# Side-chain changes in a minibinder against a Frigoribacterium LytR/CpsA/Psr domain

Target, a LytR/CpsA/Psr regulator C-terminal domain-containing protein from an unclassified Frigoribacterium: MASTFGLSACSRDTFEERFASQLLIASDIGLDDSDSVAAVSGTGGGPTPTTLKYFLEGTDVGEEVAQGLTDAGFTADDSLNQVWEREKGGLHQLVVLTPYSSDESFAIERGTSDERYVASDDGIRVTIA

Starting minibinder, 63 residues: MDKEIREKILEQIYAVIILEGFDFSELTGDIKILKEFEQNGDRVFFVEYTLAGHPEFFQAVLN

Folding the sequences together gives this model.
């Protein structure tokens, strides 16, 4: 994802802060060093909400991610399927786990036609919202 | 959902569509507010929507 900032100064500052927080969350749950990560995608800037996504492929990635979330102090929300949450530093942090199948395809930068991730295996999309 | 809140959330989703180069017809289904909370004096909504056949999630900050 490009670090291009939007038209509003307020939105630019918010993007940098939110993105930095999302990168720290990814580090806290072990995604920076995971051999299972097949793709990373982010969006944000200006009026656009900031999100960071990691695509993990493999047989045990659900267990790997759930363990990372647990170790980092996230709690799974029983009523919102696949949502994990943590309060830290005055921030309410949310991570969503969405299973995907081999051959599914996702835009990872600048829309669907420019660059796509196509899954080689079943996996988990980790959305840091 | 309050009409004003829905419109503000939609503005942010439309910004994603424009920035990422999606077709607007790829936004389908309802927009869902999964959680609402307050953070640093702002109202924050945890939102789910569907874009290009995939669920998408973000925090919408509204004041």
């Amino acid at each position: 994802m490009a670090s291009t900032f939007g038209l509003s100064a307020c939105s630019r500052d918010t993007f940098e802060e939110r993105f930095a927080s999302q990168l720290l969350i990814a580090s806290d749950i072990g995604l920076d060093d995971s051999d299972s990560v097949a793709a990373v995608s982010g969006t944000g800037g200006g009026p656009t909400p900031t999100t960071l996504k990691y695509f993990l492929e493999g047989t045990d990635v659900g267990e790997e991610v759930a363990q990372g979330l647990t170790d980092a102090g996230f709690t799974a929300d029983d009523s919102l399927n696949q949502v994990w949450e943590r309060e830290k530093g005055g921030l309410h942090q949310l991570v969503v786990l969405t299973p995907y199948s081999s051959d599914e395809s996702f835009a990872i930068e600048r829309g669907t036609s420019d660059e796509r991730y196509v899954a080689s295996d079943d996996g988990i999309r980790v959305t840091i919202a | 959902m309050d009409k004003e809140i829905r419109e503000k959330i939609l503005e942010q989703i439309y910004a994603v569509i424009i920035l990422e180069g999606f077709d607007f017809s790829e936004l389908t289904g309802d927009i869902k507010i999964l959680k609402e909370f307050e953070q640093n004096g702002d109202r924050v909504f945890f939102v789910e929507y569907t874009l290009a056949g995939h669920p998408e999630f973000f925090q919408a900050v509204l004041n």

The site is a face of the target's sheet, with exposed hydrophobic residues V83, L94 and V96, charged and polar residues around them, and a nearby glycine-rich loop leading to T48 and P49. The binder lays its strands against the sheet and its first helix against the loop. All structures and binding effects here are model predictions, and experiments might disagree.

Each design is compared with its parent, the best so far. Changes always refer to the binder and are dropped unless noted.

## 1. A15S, F57Y, Q59R

Helix residue A15 packs on target T48. In the binder's third strand, F57 contacts target V96, while Q59 touches target L94 and hydrogen-bonds to the backbone of H92 and A129. The combination is predicted to impair binding. Y57 adds target T127, but S15 only grazes T48 and packing on P49 disappears. R59 nears target R18, possibly causing repulsion, though no change is isolated.

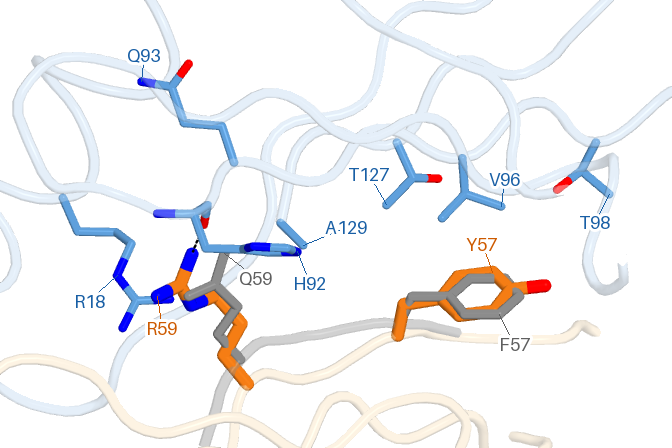
Q59R and F57Y near target R18, H92, V96 and T127, with old side chains gray, new ones orange and target residues blue. Only one of the repeated predictions is pictured each time, with dashes for its possible hydrogen bonds; only those that persist from model to model count as bonds in the text.

## 2. V16S

Helix residue V16 rests on target P49. With serine, predicted binding weakens. S16 hardly reaches the loop and binder A15 leaves target T48, suggesting that the proline ring needs a nonpolar partner.

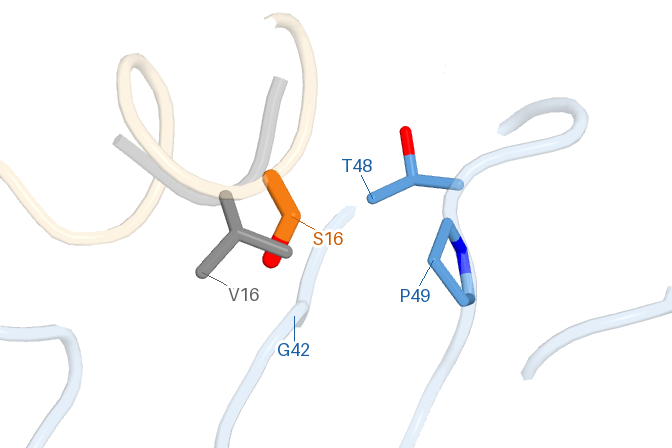
V16S beside target G42, T48 and P49.

## 3. L19D, P55V, Q59R

Helix residue L19 packs on target T48, and strand residue P55 on T98, with a backbone hydrogen bond to R125. Q59 bonds to the target backbone. Together these changes are predicted to impair binding severely. D19 only brushes the loop, V55 keeps the bond but loses T98, and R59 trades A129 for target R18. Several helix contacts also vanish, leaving individual effects unclear.

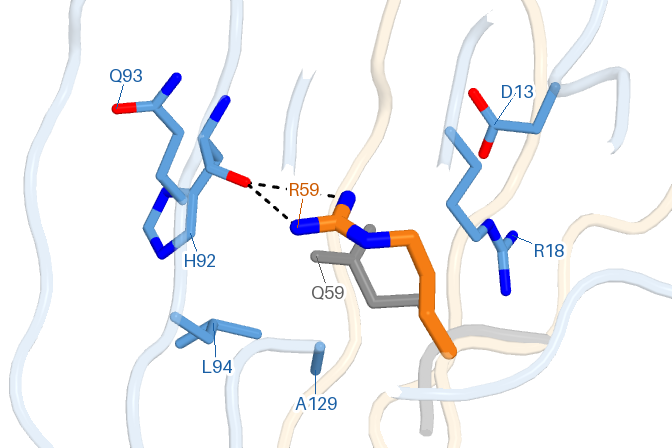
Q59R near target R18, H92, L94 and A129.

## 4. H54K, F57Y, Q59R

In the third strand, H54 hydrogen-bonds to target E104 and packs on F106, F57 covers V96, and Q59 bonds to H92 and A129. A large loss of binding is predicted. K54 exchanges its partners for the target S105 backbone and approaches positively charged R116. Y57 retains V96, while R59 merely packs on A129. Lost hydrogen bonds and repulsion may both contribute.

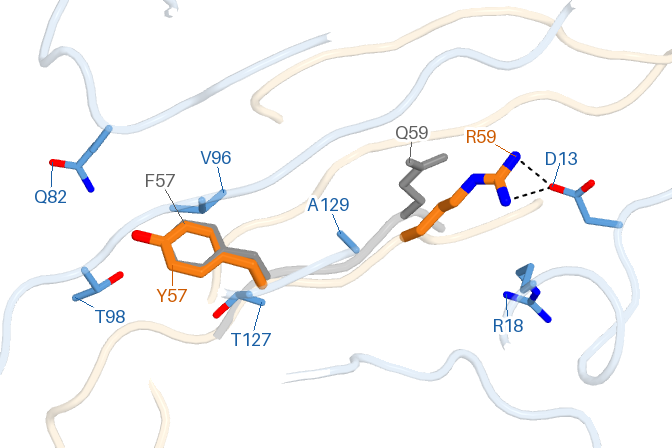
Q59R and F57Y near target R18, V96, T127 and A129.

## 5. V16E

Glutamate replaces the valine lying against target P49. This is predicted to impair binding. E16 packs on target T48 instead, and binder Q12 also loses P49. As with serine, a polar group seems a poor cover for the ring.

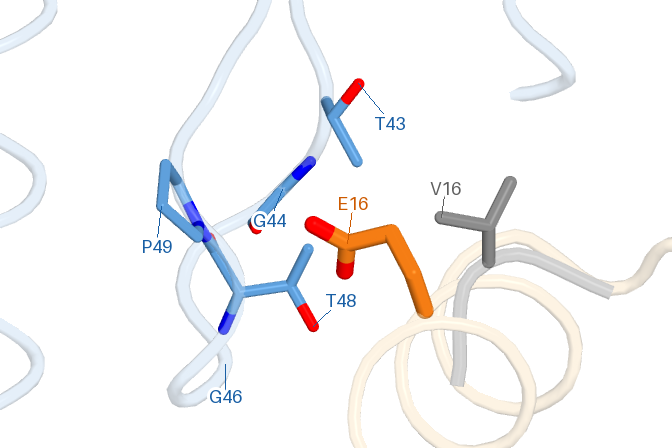
V16E beside target G44, T48 and P49.

## 6. Q59V

Q59 uses its amide to bond to the target backbone at H92 and A129. The model expects weaker binding with valine. V59 packs on A129, but its side chain cannot form hydrogen bonds, the likely cost.

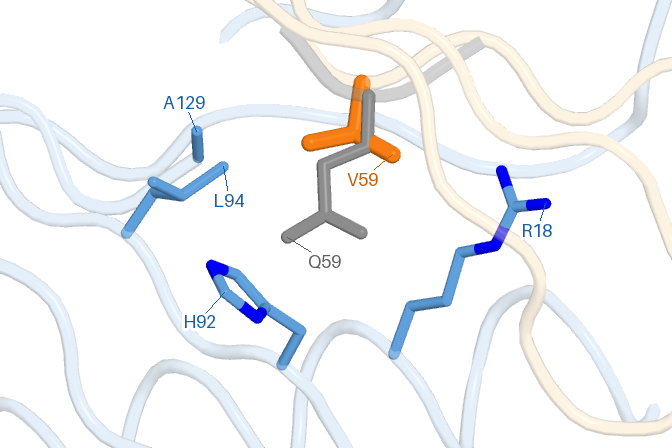
Q59V near target H92, L94 and A129.

## 7. K35S, F46M, P55R

K35, in the first strand, forms salt bridges with target D77 and E85. F46, in the second, covers target V83, L94 and V96, and P55 touches T98. Predicted binding falls sharply. No reliable bound arrangement emerges, so lost charge pairing and altered packing remain inseparable possibilities.

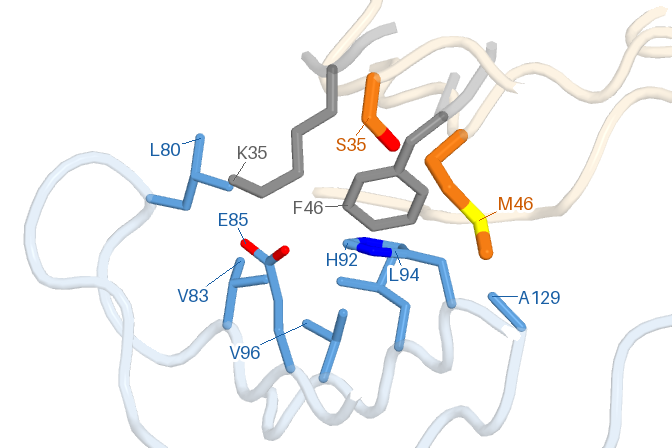
F46M and K35S with target V83, E85, L94 and V96.

## 8. F58W

Strand residue F58 packs on target P49. Tryptophan is predicted to impair binding. W58 lies against target F15 and R18 instead, and binder A15 loses T48. The larger ring may not fit beside the proline.

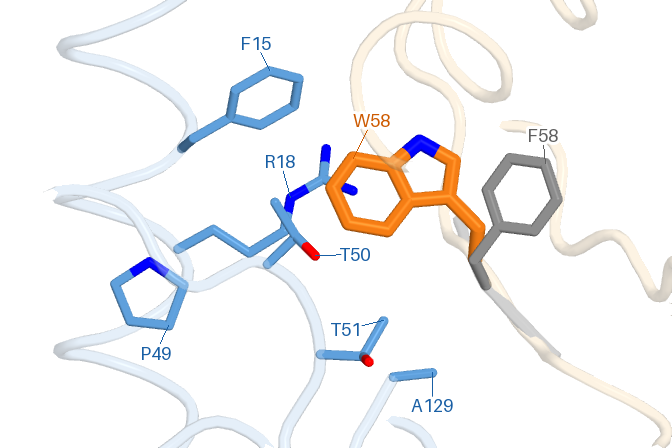
F58W among target F15, R18 and P49.

## 9. Q59R

Here arginine alone replaces the glutamine that links target H92 and A129. The predicted impairment is large. R59 keeps the H92 backbone bond but loses A129 and L94, while binder Q12 and V16 leave P49. In this parent, the longer side chain may disturb how the binder sits.

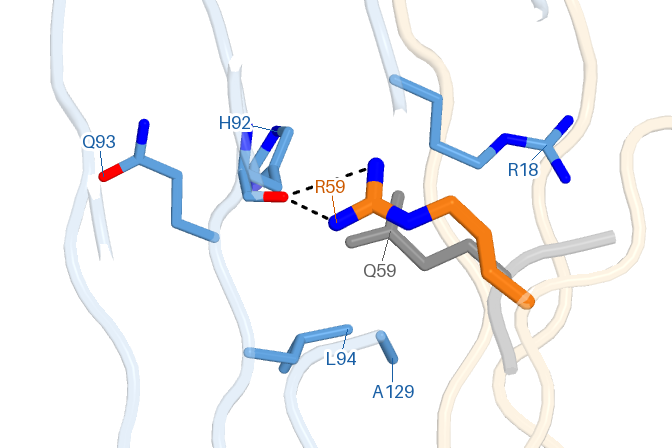
Q59R near target R18, H92, L94 and A129.

## 10. F46L

F46 covers the target's hydrophobic patch of V83, L94 and V96. Leucine is predicted to improve binding, and this design becomes the parent. L46 keeps the same partners, while packing on target L80 and the bond from binder Q59 to H92 are lost. The contacts do not explain the gain, though a smaller aliphatic side chain may fit more comfortably.

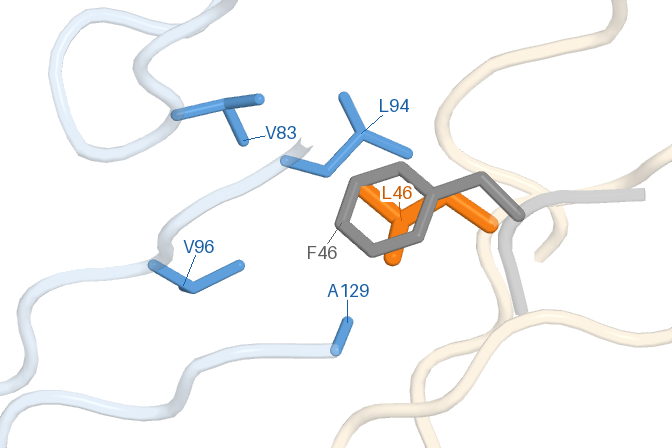
F46L against target V83, L94 and V96.

## 11. L19D, F58I, Q59R

In this parent, L19 packs on target T48 and R110 and shares a backbone hydrogen bond with G111. F58 touches target P49, and Q59 contacts L94 and A129. The set is predicted to improve binding, and all three changes pass into the new parent.

D19 hydrogen-bonds to the target backbone at G42, T43 and G44 and forms a salt bridge with R110, while binder E20 gains S41 and G42. I58 retains P49, and R59 bonds to both H92 and A129. Exposed loop amides plausibly suit a carboxylate, but no change can take the credit alone. L19D and Q59R both appeared in weaker designs, so their value probably depends on the surrounding residues.

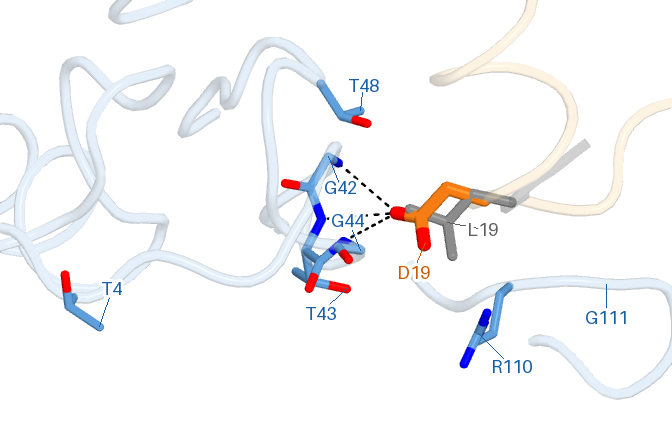
L19D beside target G42, T43, G44 and R110.

## 12. A15M

A15 makes a small contact with target T48. Methionine leaves predicted binding essentially unchanged, and the parent stays. M15 also reaches target P47, while binder D19 loses its backbone bond to R110. The position appears to tolerate bulk without benefiting from it.

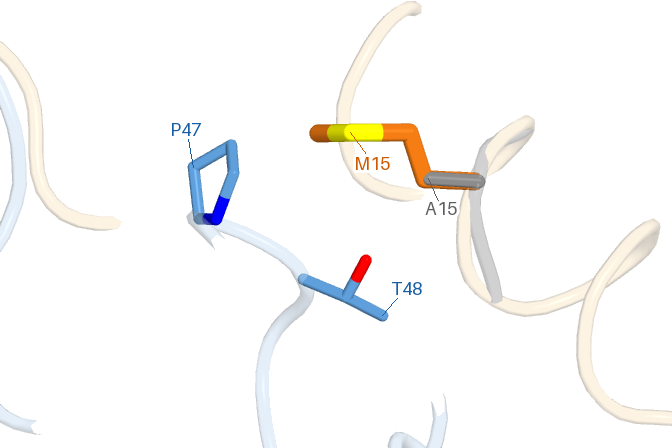
A15M beside target P47 and T48.

## 13. D19R, E56Q, F57W

D19 engages the target's glycine-rich loop and R110, strand residue E56 pairs with target K53 and R125, and F57 covers V96. These changes are predicted to impair binding greatly. R19 shifts to target G45 and T48, Q56 scarcely meets its former partners, and W57 spreads onto T98 and T127 as binder L46 loses V96. Lost salt bridges are a plausible, unseparated cause.

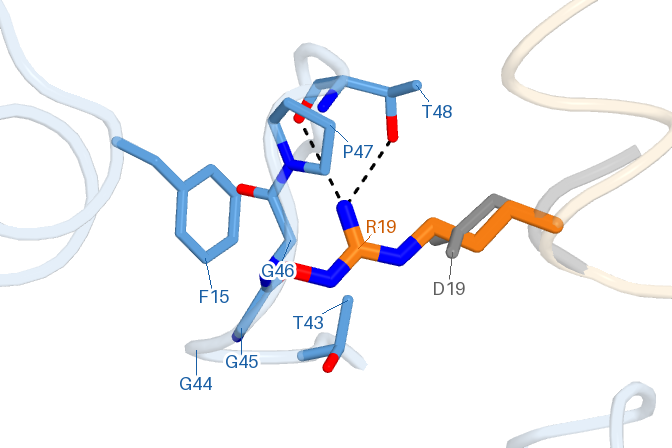
D19R near target G44, G45 and T48.

## 14. L46R

L46 sits on target V83, L94 and V96. With arginine, a steep drop in binding is predicted. The model finds no dependable placement for the binder, probably because burying a charge against this patch is costly.

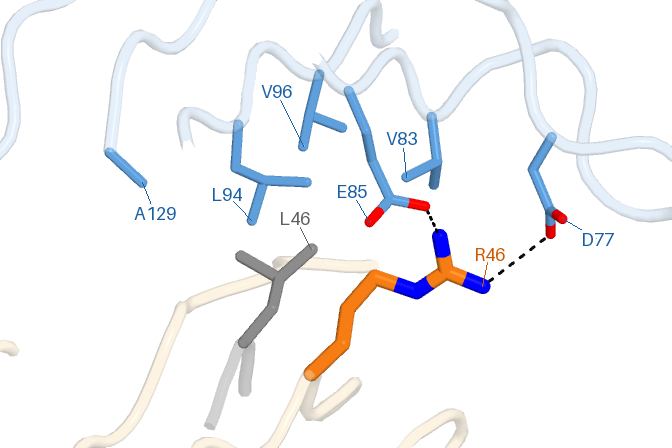
L46R with target V83, E85, L94 and V96.

## 15. E56A

E56 forms salt bridges with target K53 and R125. Truncating it is predicted to impair binding. A56 barely reaches R125, and although binder E20 takes up K53, D19 loses its hold on target G42 and T43. The acid at position 56 seems to help keep the interface aligned.

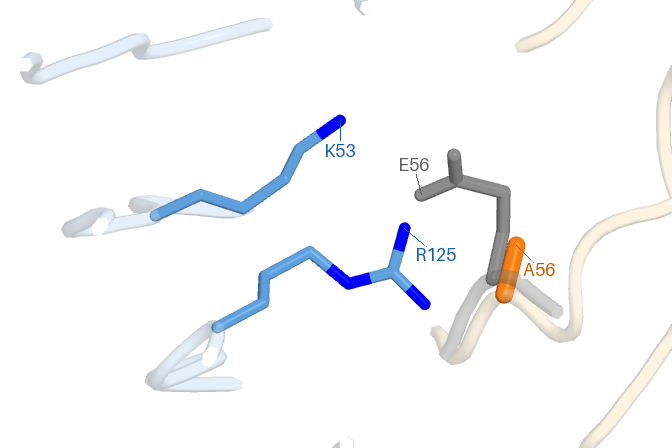
E56A near target K53 and R125.

## 16. L46S

Serine replaces the leucine covering target V83, L94 and V96. Predicted binding is much poorer. No convincing complex forms, presumably because a small polar side chain leaves the hydrophobic patch uncovered.

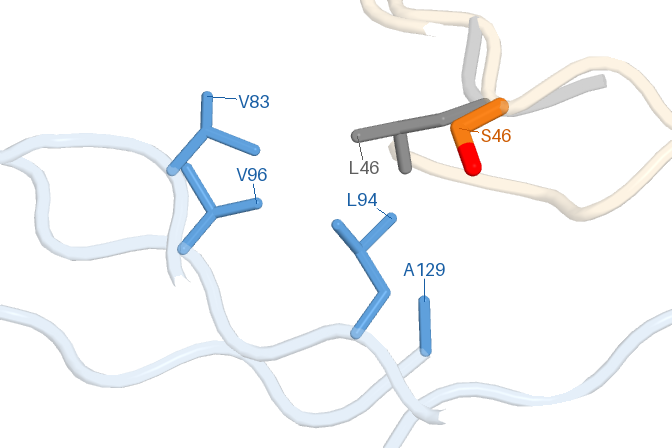
L46S with target V83, L94 and V96.

## The best design and the target's preferences

Design 11 is best overall, carrying L19D, F46L, F58I and Q59R. Its interface is confidently modelled, and it is predicted to bind far better than the start.

Final sequence: MDKEIREKILEQIYAVIIDEGFDFSELTGDIKILKEFEQNGDRVFLVEYTLAGHPEFIRAVLN

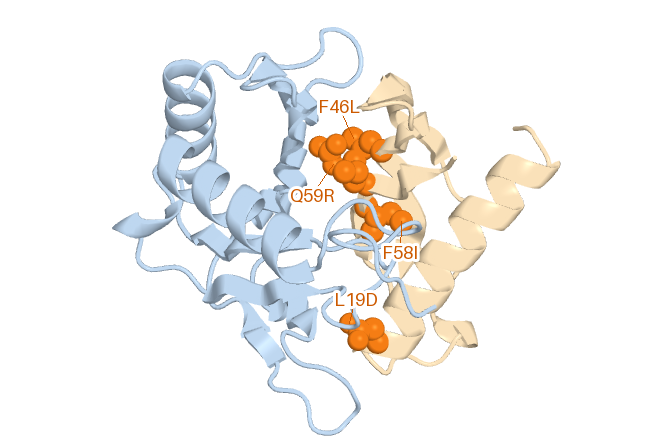
The final complex, with the target pale blue, the binder pale orange and side chains differing from the start as orange spheres.

The predictions favor a hydrophobic center bordered by matched charges. Binder position 46 should cover target V83, L94 and V96, with leucine preferred to phenylalanine, flanked by binder F37 and F57. Target P49 suits nonpolar partners of moderate size, such as V16 and I58.

Around this center, the favored design places E56 against target K53 and R125, K35 against D77 and E85, and H54 against E104 and F106, although only E56 is changed in isolation. Position 59 appears to need a hydrogen-bond donor for the target backbone at H92 and A129. Arginine there, like aspartate at 19 for the target's G42–G44 loop and R110, is favored only within the final combination.

The predictions argue against serine or arginine at 46, polar residues at 16, tryptophan at 58, valine at 59 and removing the acid at 56.